# Reshaping an antibody interface with the toxin ParE1/3/4

The target is the toxin ParE1/3/4 from Mesorhizobium, and the binder is an antibody Fv. All complexes are computer models, so both the structures and the binding outcomes are predictions, not measurements.

Target sequence: MAYKVTYRPLAVGDLDRIYDFIALDSAERAFSYVSRIRDHCDKLSEMPERGVPRDDLAPGVRTLSFERRVLIAYRVDHNAVRIVRVFYAGQDFPSEWVES

Starting design: VH: EVQLQQSGPELVQPGASVKISCKTSGYDFTDLIFHWVKQSHGKSLEWIGGIITLLNLASYKQSFKDKATLTVDKSSSTAYMELNSLTSEDSAVYYCATDGFKYWGQGTLVTVSA VL: DILLTQSPAILSVSPGERVSFSCRASQSVGSYLHWFQQRINGSPRLLIEYASTLKSGIPSRFSGSGSGTDFTLTINSVESEDIADYYCQQNKYPPFTFGSGTKLEIK

The two are predicted to dock like this:
């Protein structure tokens, strides 16, 4: 059974910020990098519980790393994976968990 | 399962433009990243560019920046590629692909007559 | 641009033989190297992603190996339905590039 992978508004904004940060150096590299982040998230459709449980951040949240620089936070619902945040190591992290 | 249906073959004159469509079904269109690929007769596959629907951001291979324009129309779940100022060297089969190249359209043959 | 060099251009083998396809990258792409099959008049079909991960629905006779610059696609025992062109592709660095392809023929 394949789960549908969706992106919450804050995760969309996070991806946009990652793109803009890398695009300061190269728009082409930003596209490639964000594309690979999306590809990595999409694999959760077949392995939704691959990430590490992080109930300390919020109930039901899991995290998955990408290339040691990106932390993907998501939840698993019935037949769906919801990407709630995407954190990039070179960016300031919020002091408290916030999701939309 | 994502399915991609491309528009039919085009026979056009040099200097004309063509707009190829790639209609999706089976998944949420806004979550898709579309890639466009050229295959000239007897030659390998060449990436033209891609568009991240979620962010409305396109990127192009340098040689295609003045040739191709990628757009998406969320209301019709369709990605588009427009090719301008066509020459015989643009005669090829053009593919759309999505989900990290897992799903491909059937291809659109473009023939530019002399 | 990352050049992907596939060799040989043509492989001609008998049914049941083991065959290997070579792809060499002009610089390291890590594991971001993928393999596609394209039958005559068909669209490309993803076989192997990330060098060695077999896509769901692809026969187990296909396998991939390698990292960095040298990659191999292997068909353990070739079947007649495997007649096709085979391409490698990298998506680590823009622009994304495909190899020149290897044509598989069955004697």

Residues are numbered sequentially along each chain, not by an antibody convention. The Fv sits mainly against helices. Its heavy-chain CDR-H2 loop lays aliphatic side chains over the target's Val12, Leu15, Tyr19, Phe31 and Val34, while the light chain meets a more polar surface around the target's Glu28, Ser32 and Arg36. Each variant is compared with the template, the best design so far.

## Heavy-chain Thr59 and light-chain Leu94

With threonine in place of heavy-chain Ser59 and leucine in place of light-chain Pro94, computed binding goes down. In the template, the serine rests on the target's Phe31, and the proline on its Glu28, Arg29 and Ser32. The variant cannot be placed reliably, so crowding by the larger side chains is only a guess. Neither mutation is kept.

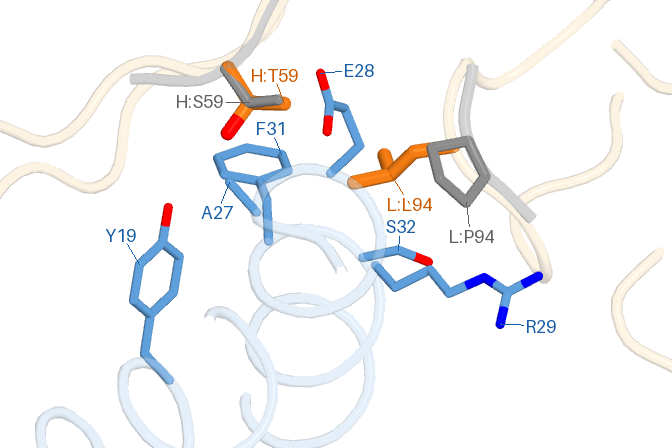
Light-chain Pro94 to leucine and heavy-chain Ser59 to threonine, overlaid on the template's pose near target Glu28, Phe31 and Ser32, with old side chains gray, new ones orange and target residues blue. The close-ups each come from a single predicted structure, whose polar contacts are dashed; the description keeps to bonds found in a majority of the models.

## Heavy-chain Val57

Valine in place of heavy-chain Leu57 is predicted to bind much more tightly. Both residues touch the target's Tyr19, but now heavy-chain Leu55 reaches that ring too, and light-chain Asn91 meets the target's Arg36 and hydrogen-bonds to its Asp39. The shorter side chain may let the Fv settle closer. This becomes the template.

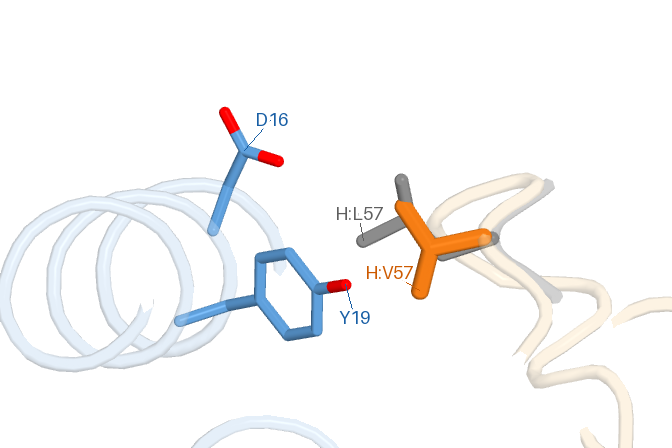
Heavy-chain Leu57 to valine, beside target Asp16 and Tyr19.

## Heavy-chain Phe55

Phenylalanine in place of heavy-chain Leu55 leaves computed binding about level. The ring keeps the target's Leu15 and Asp16 and trades its Tyr19 for Val12, while heavy-chain Tyr27 leaves the target's Lys4. Either hydrophobic shape seems to serve, and leucine stays.

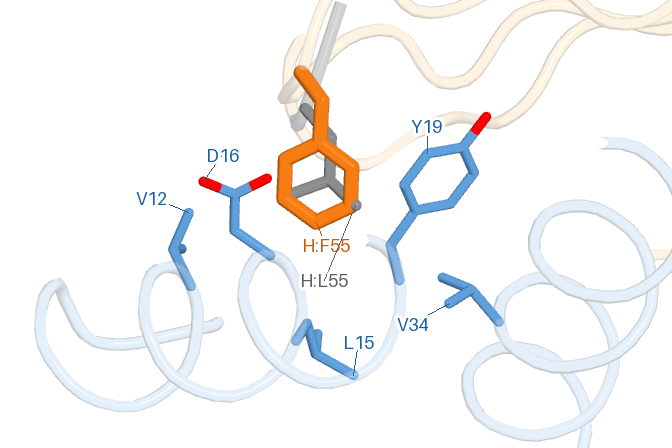
Heavy-chain Leu55 to phenylalanine, among target Val12, Leu15, Asp16 and Tyr19.

## Heavy-chain Tyr32 and light-chain Arg92

Tyrosine in place of heavy-chain Leu32, with arginine in place of light-chain Lys92, scores about even with the template. The tyrosine, like the leucine, only grazes the target's Arg38. The arginine keeps a backbone hydrogen bond to the target's Arg36 and leans against that residue, but still brings positive charge near it and loses lysine's salt bridge to the target's Glu67. Neither is retained.

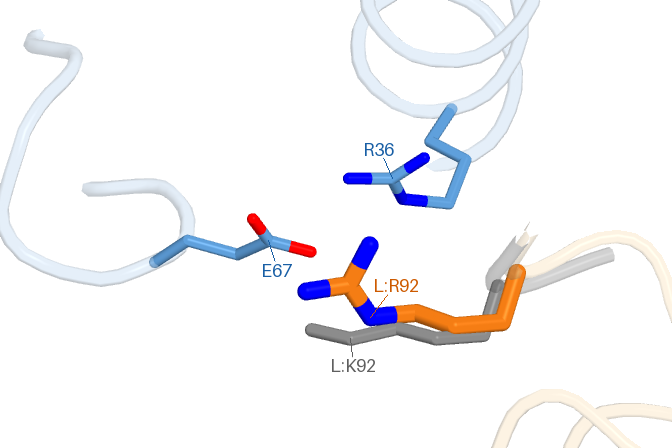
Light-chain Lys92 to arginine, with target Arg36 and Glu67.

## Heavy-chain Leu52 and Leu57

Leucine in place of both heavy-chain Ile52 and Val57 is computed to be unfavorable. The positions keep their target partners, Phe31 and Val34 for the first and Tyr19 for the second, but heavy-chain Leu55 slips off Tyr19. Undoing the earlier valine mutation could explain the decline. The template stands.

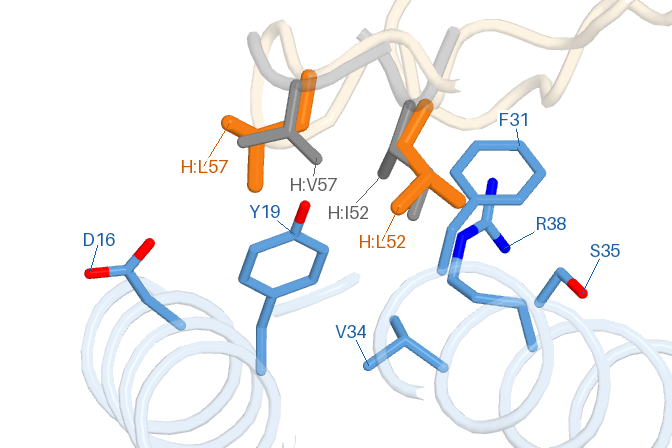
Heavy-chain Ile52 and Val57 to leucine, near target Tyr19, Phe31 and Val34.

## Light-chain Leu93 and Ala94

With leucine in place of light-chain Tyr93 and alanine in place of light-chain Pro94, computed binding goes up. The tyrosine has no consistent partner, whereas leucine lies against the target's Glu28 and Arg29. Alanine makes a backbone hydrogen bond to the target's Ser32, plausibly through the amide hydrogen that proline lacks. Light-chain Phe96 gains the target's Phe31, although heavy-chain Lys65 loses its salt bridge to Glu28. The pair is carried forward.

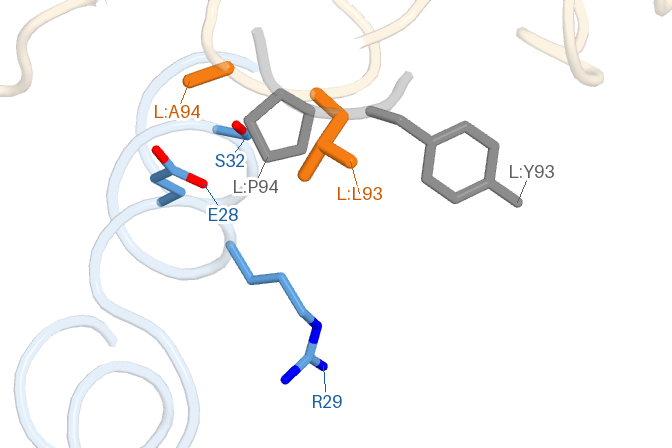
Light-chain Pro94 to alanine and Tyr93 to leucine, against target Glu28, Arg29 and Ser32.

## Heavy-chain Met99 and light-chain Tyr92

Methionine in place of heavy-chain Asp99 and tyrosine in place of light-chain Lys92 give a variant predicted to bind more tightly. Methionine gives up a salt bridge to the target's Arg38 and rests against its Asp42. Tyrosine keeps the backbone hydrogen bond to the target's Arg36 and lies along that residue. Heavy-chain Tyr27 also engages the target's Lys4 and Val5 backbone. Removing charges from beside like charges may help, though the credit cannot be divided. Both are kept.

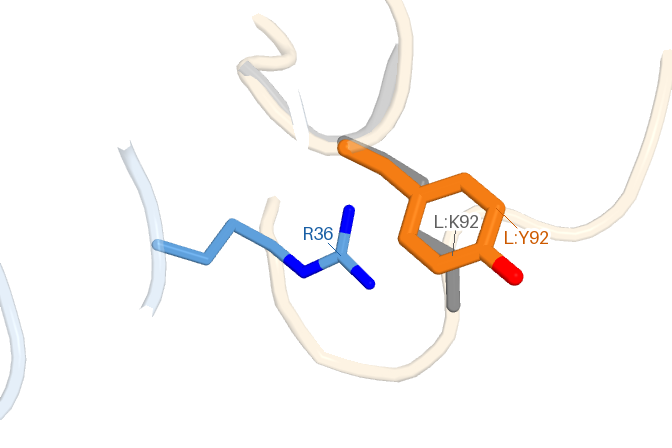
Light-chain Lys92 to tyrosine, beside target Arg36.

## Heavy-chain Thr57 and light-chain Thr91

Threonine in place of both heavy-chain Val57 and light-chain Asn91 scores below the template. The first still touches the target's Tyr19, but with a hydroxyl replacing a methyl group. The second loses the hydrogen bond to the target's Asp39 and just brushes its Arg36. Either could be responsible, and both are dropped.

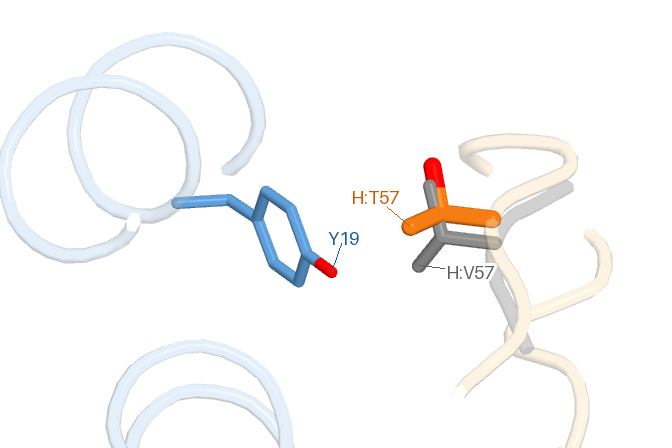
Heavy-chain Val57 to threonine, at target Tyr19.

## Heavy-chain Ala33 and Leu52

Alanine in place of heavy-chain Ile33, with leucine in place of heavy-chain Ile52, makes little difference to computed binding. Alanine largely gives up the target's Ser35 and Arg38, while leucine holds its Phe31 and Val34. A new hydrogen bond from heavy-chain Asp31 to the target's Tyr7 backbone may compensate. The isoleucines remain.

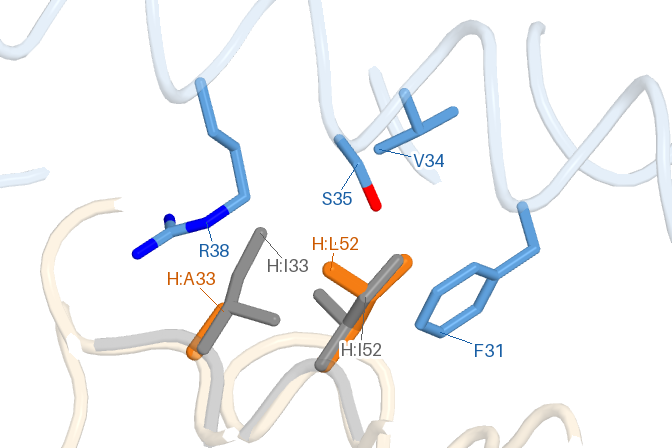
Heavy-chain Ile52 to leucine and Ile33 to alanine, near target Phe31, Val34, Ser35 and Arg38.

## Light-chain Asp92

Aspartate in place of light-chain Tyr92 is predicted to bind more weakly. The backbone hydrogen bond to the target's Arg36 survives, and a salt bridge replaces the ring's contact. That charge pair may not repay the lost surface and the cost of stripping water from a carboxylate. Tyrosine stays.

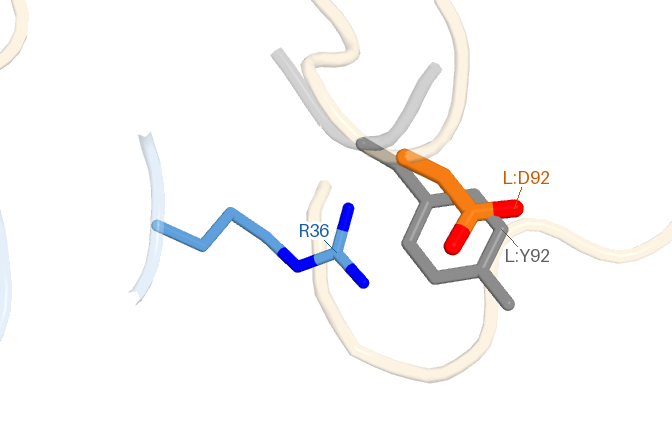
Light-chain Tyr92 to aspartate, with target Arg36.

## Heavy-chain Glu32 and light-chain Lys95

With glutamate in place of heavy-chain Leu32 and lysine in place of light-chain Pro95, computed binding goes down sharply. Glutamate forms a salt bridge to the target's Arg38 but approaches its negatively charged Asp42. Lysine loses proline's faint contact with the target's Glu28. Nearby, light-chain Leu93 leaves the target's Arg29 and takes over from Ala94 in bonding to Ser32, suggesting a reshaped loop. Both mutations are discarded.

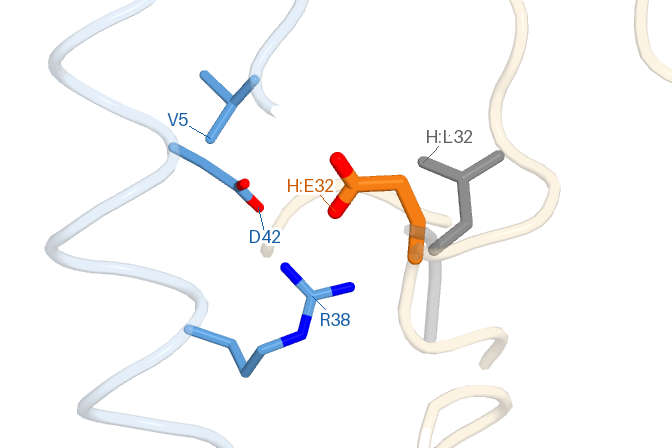
Heavy-chain Leu32 to glutamate, near target Arg38 and Asp42.

## Heavy-chain Leu52 and Val59

Leucine in place of heavy-chain Ile52, with valine in place of heavy-chain Ser59, scores below the template. Both keep their partners and spread further, leucine to the target's Tyr19 and valine to its Ala27 and Glu28. These added contacts do not explain the decline. The template is unchanged.

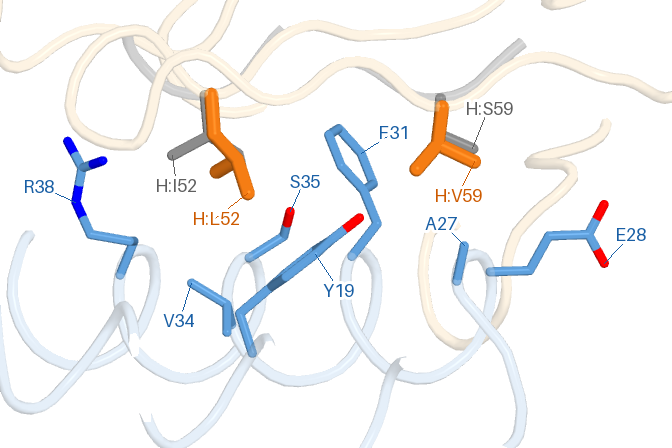
Heavy-chain Ile52 to leucine and Ser59 to valine, around target Tyr19, Glu28, Phe31 and Val34.

## Heavy-chain Leu50 and light-chain Phe92

Leucine in place of heavy-chain Gly50 and phenylalanine in place of light-chain Tyr92 are together computed to be strongly unfavorable. No dependable binding geometry emerges. The glycine lies at the edge of the target's Phe31 and may leave no room for leucine, but losing the tyrosine's hydroxyl near the target's Arg36 could also matter. Neither is adopted.

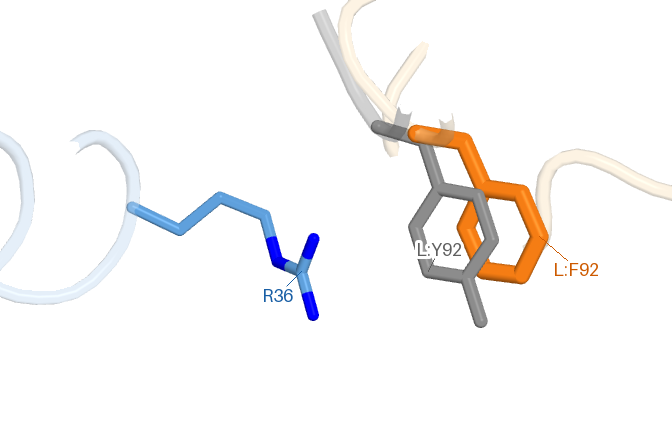
Light-chain Tyr92 to phenylalanine, overlaid on the template's pose at target Arg36.

## Light-chain Ser91

Serine in place of light-chain Asn91 leaves computed binding essentially unchanged. It loses the hydrogen bond to the target's Asp39 and only skims its Arg36, so that bond appears dispensable. Asparagine remains.

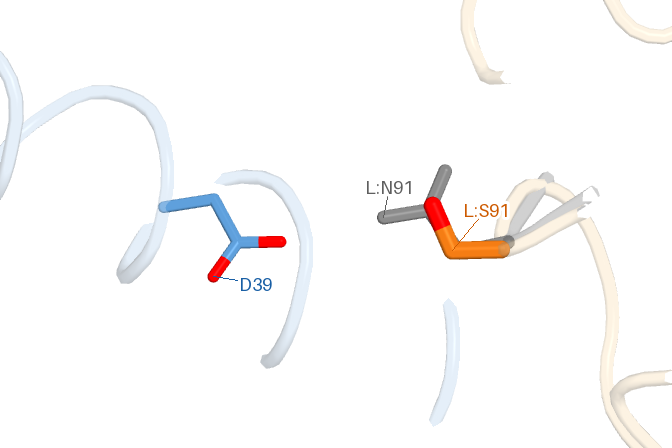
Light-chain Asn91 to serine, near target Asp39.

## Heavy-chain Ile53 and Lys58

Isoleucine in place of heavy-chain Thr53, with lysine in place of heavy-chain Ala58, scores above the template. Position 53 has no lasting target contact before or after. Alanine grazes the target's Phe31, and lysine adds only a glancing touch on Tyr19, so direct contacts do not account for the gain. Both join the template.

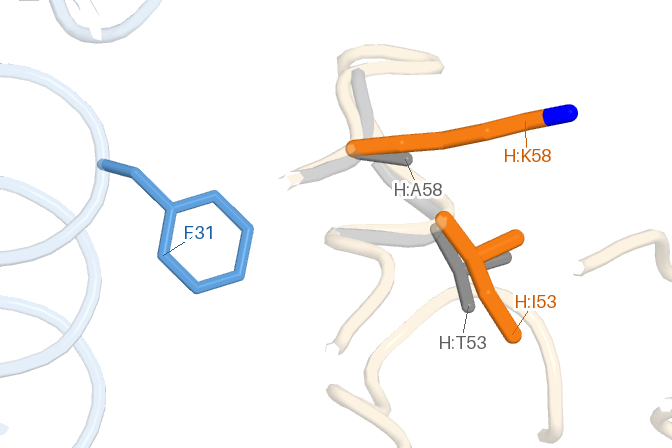
Heavy-chain Ala58 to lysine and Thr53 to isoleucine, with target Phe31.

## Heavy-chain Leu57 and light-chain Pro94

Leucine in place of heavy-chain Val57 and proline in place of light-chain Ala94 yield a variant predicted to bind more weakly. Leucine extends from the target's Tyr19 to Phe31, while light-chain Phe96 loses Phe31. Proline covers the target's Glu28, Arg29 and Ser32 but forfeits alanine's backbone hydrogen bond. Both reverse earlier mutations, and neither is kept.

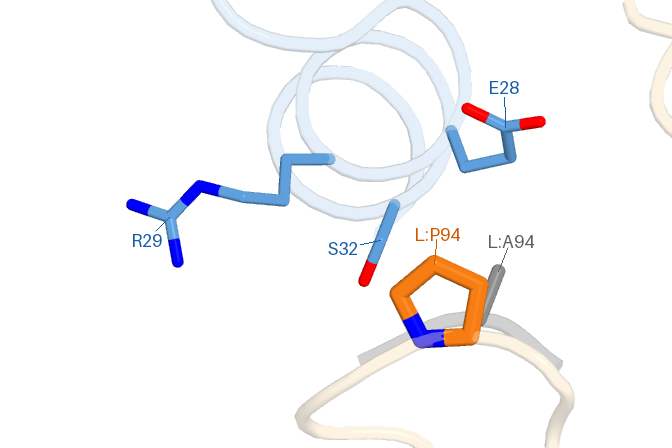
Light-chain Ala94 to proline, against target Glu28, Arg29 and Ser32.

## The final design

The best design carries heavy-chain Ile53, Val57, Lys58 and Met99 with light-chain Tyr92, Leu93 and Ala94. Its interface is modeled with confidence, and it is predicted to bind far more tightly than the start.

Final design: VH: EVQLQQSGPELVQPGASVKISCKTSGYDFTDLIFHWVKQSHGKSLEWIGGIIILLNVKSYKQSFKDKATLTVDKSSSTAYMELNSLTSEDSAVYYCATMGFKYWGQGTLVTVSA VL: DILLTQSPAILSVSPGERVSFSCRASQSVGSYLHWFQQRINGSPRLLIEYASTLKSGIPSRFSGSGSGTDFTLTINSVESEDIADYYCQQNYLAPFTFGSGTKLEIK

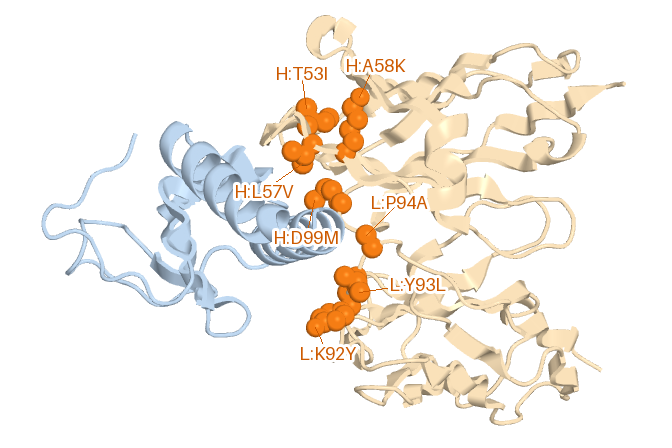
The final complex, with the target pale blue, the binder pale orange and side chains that differ from the start as orange spheres.

## What the target wants

The predictions favor hydrophobic side chains at heavy-chain positions 52, 54, 55 and 57, covering the target's Tyr7, Val12, Leu15, Tyr19, Phe31 and Val34. Compact valine against Tyr19 is the clearest single gain. In the light chain, they favor tyrosine over aspartate at 92, against the target's Arg36, and leucine with alanine at 93 and 94, leaving the backbone free to bond with the target's Ser32. Heavy-chain Met99, by the target's Asp42, and the Ile53 and Lys58 pair have support only from combined mutations.

Variants with added bulk at heavy-chain 50 or 59, beside the target's Phe31, fare poorly in the models, as does one with charges at heavy-chain 32 and light-chain 95, though none of these mutations is tested alone. On this surface, a new salt bridge or broader contact is no assurance of better predicted binding.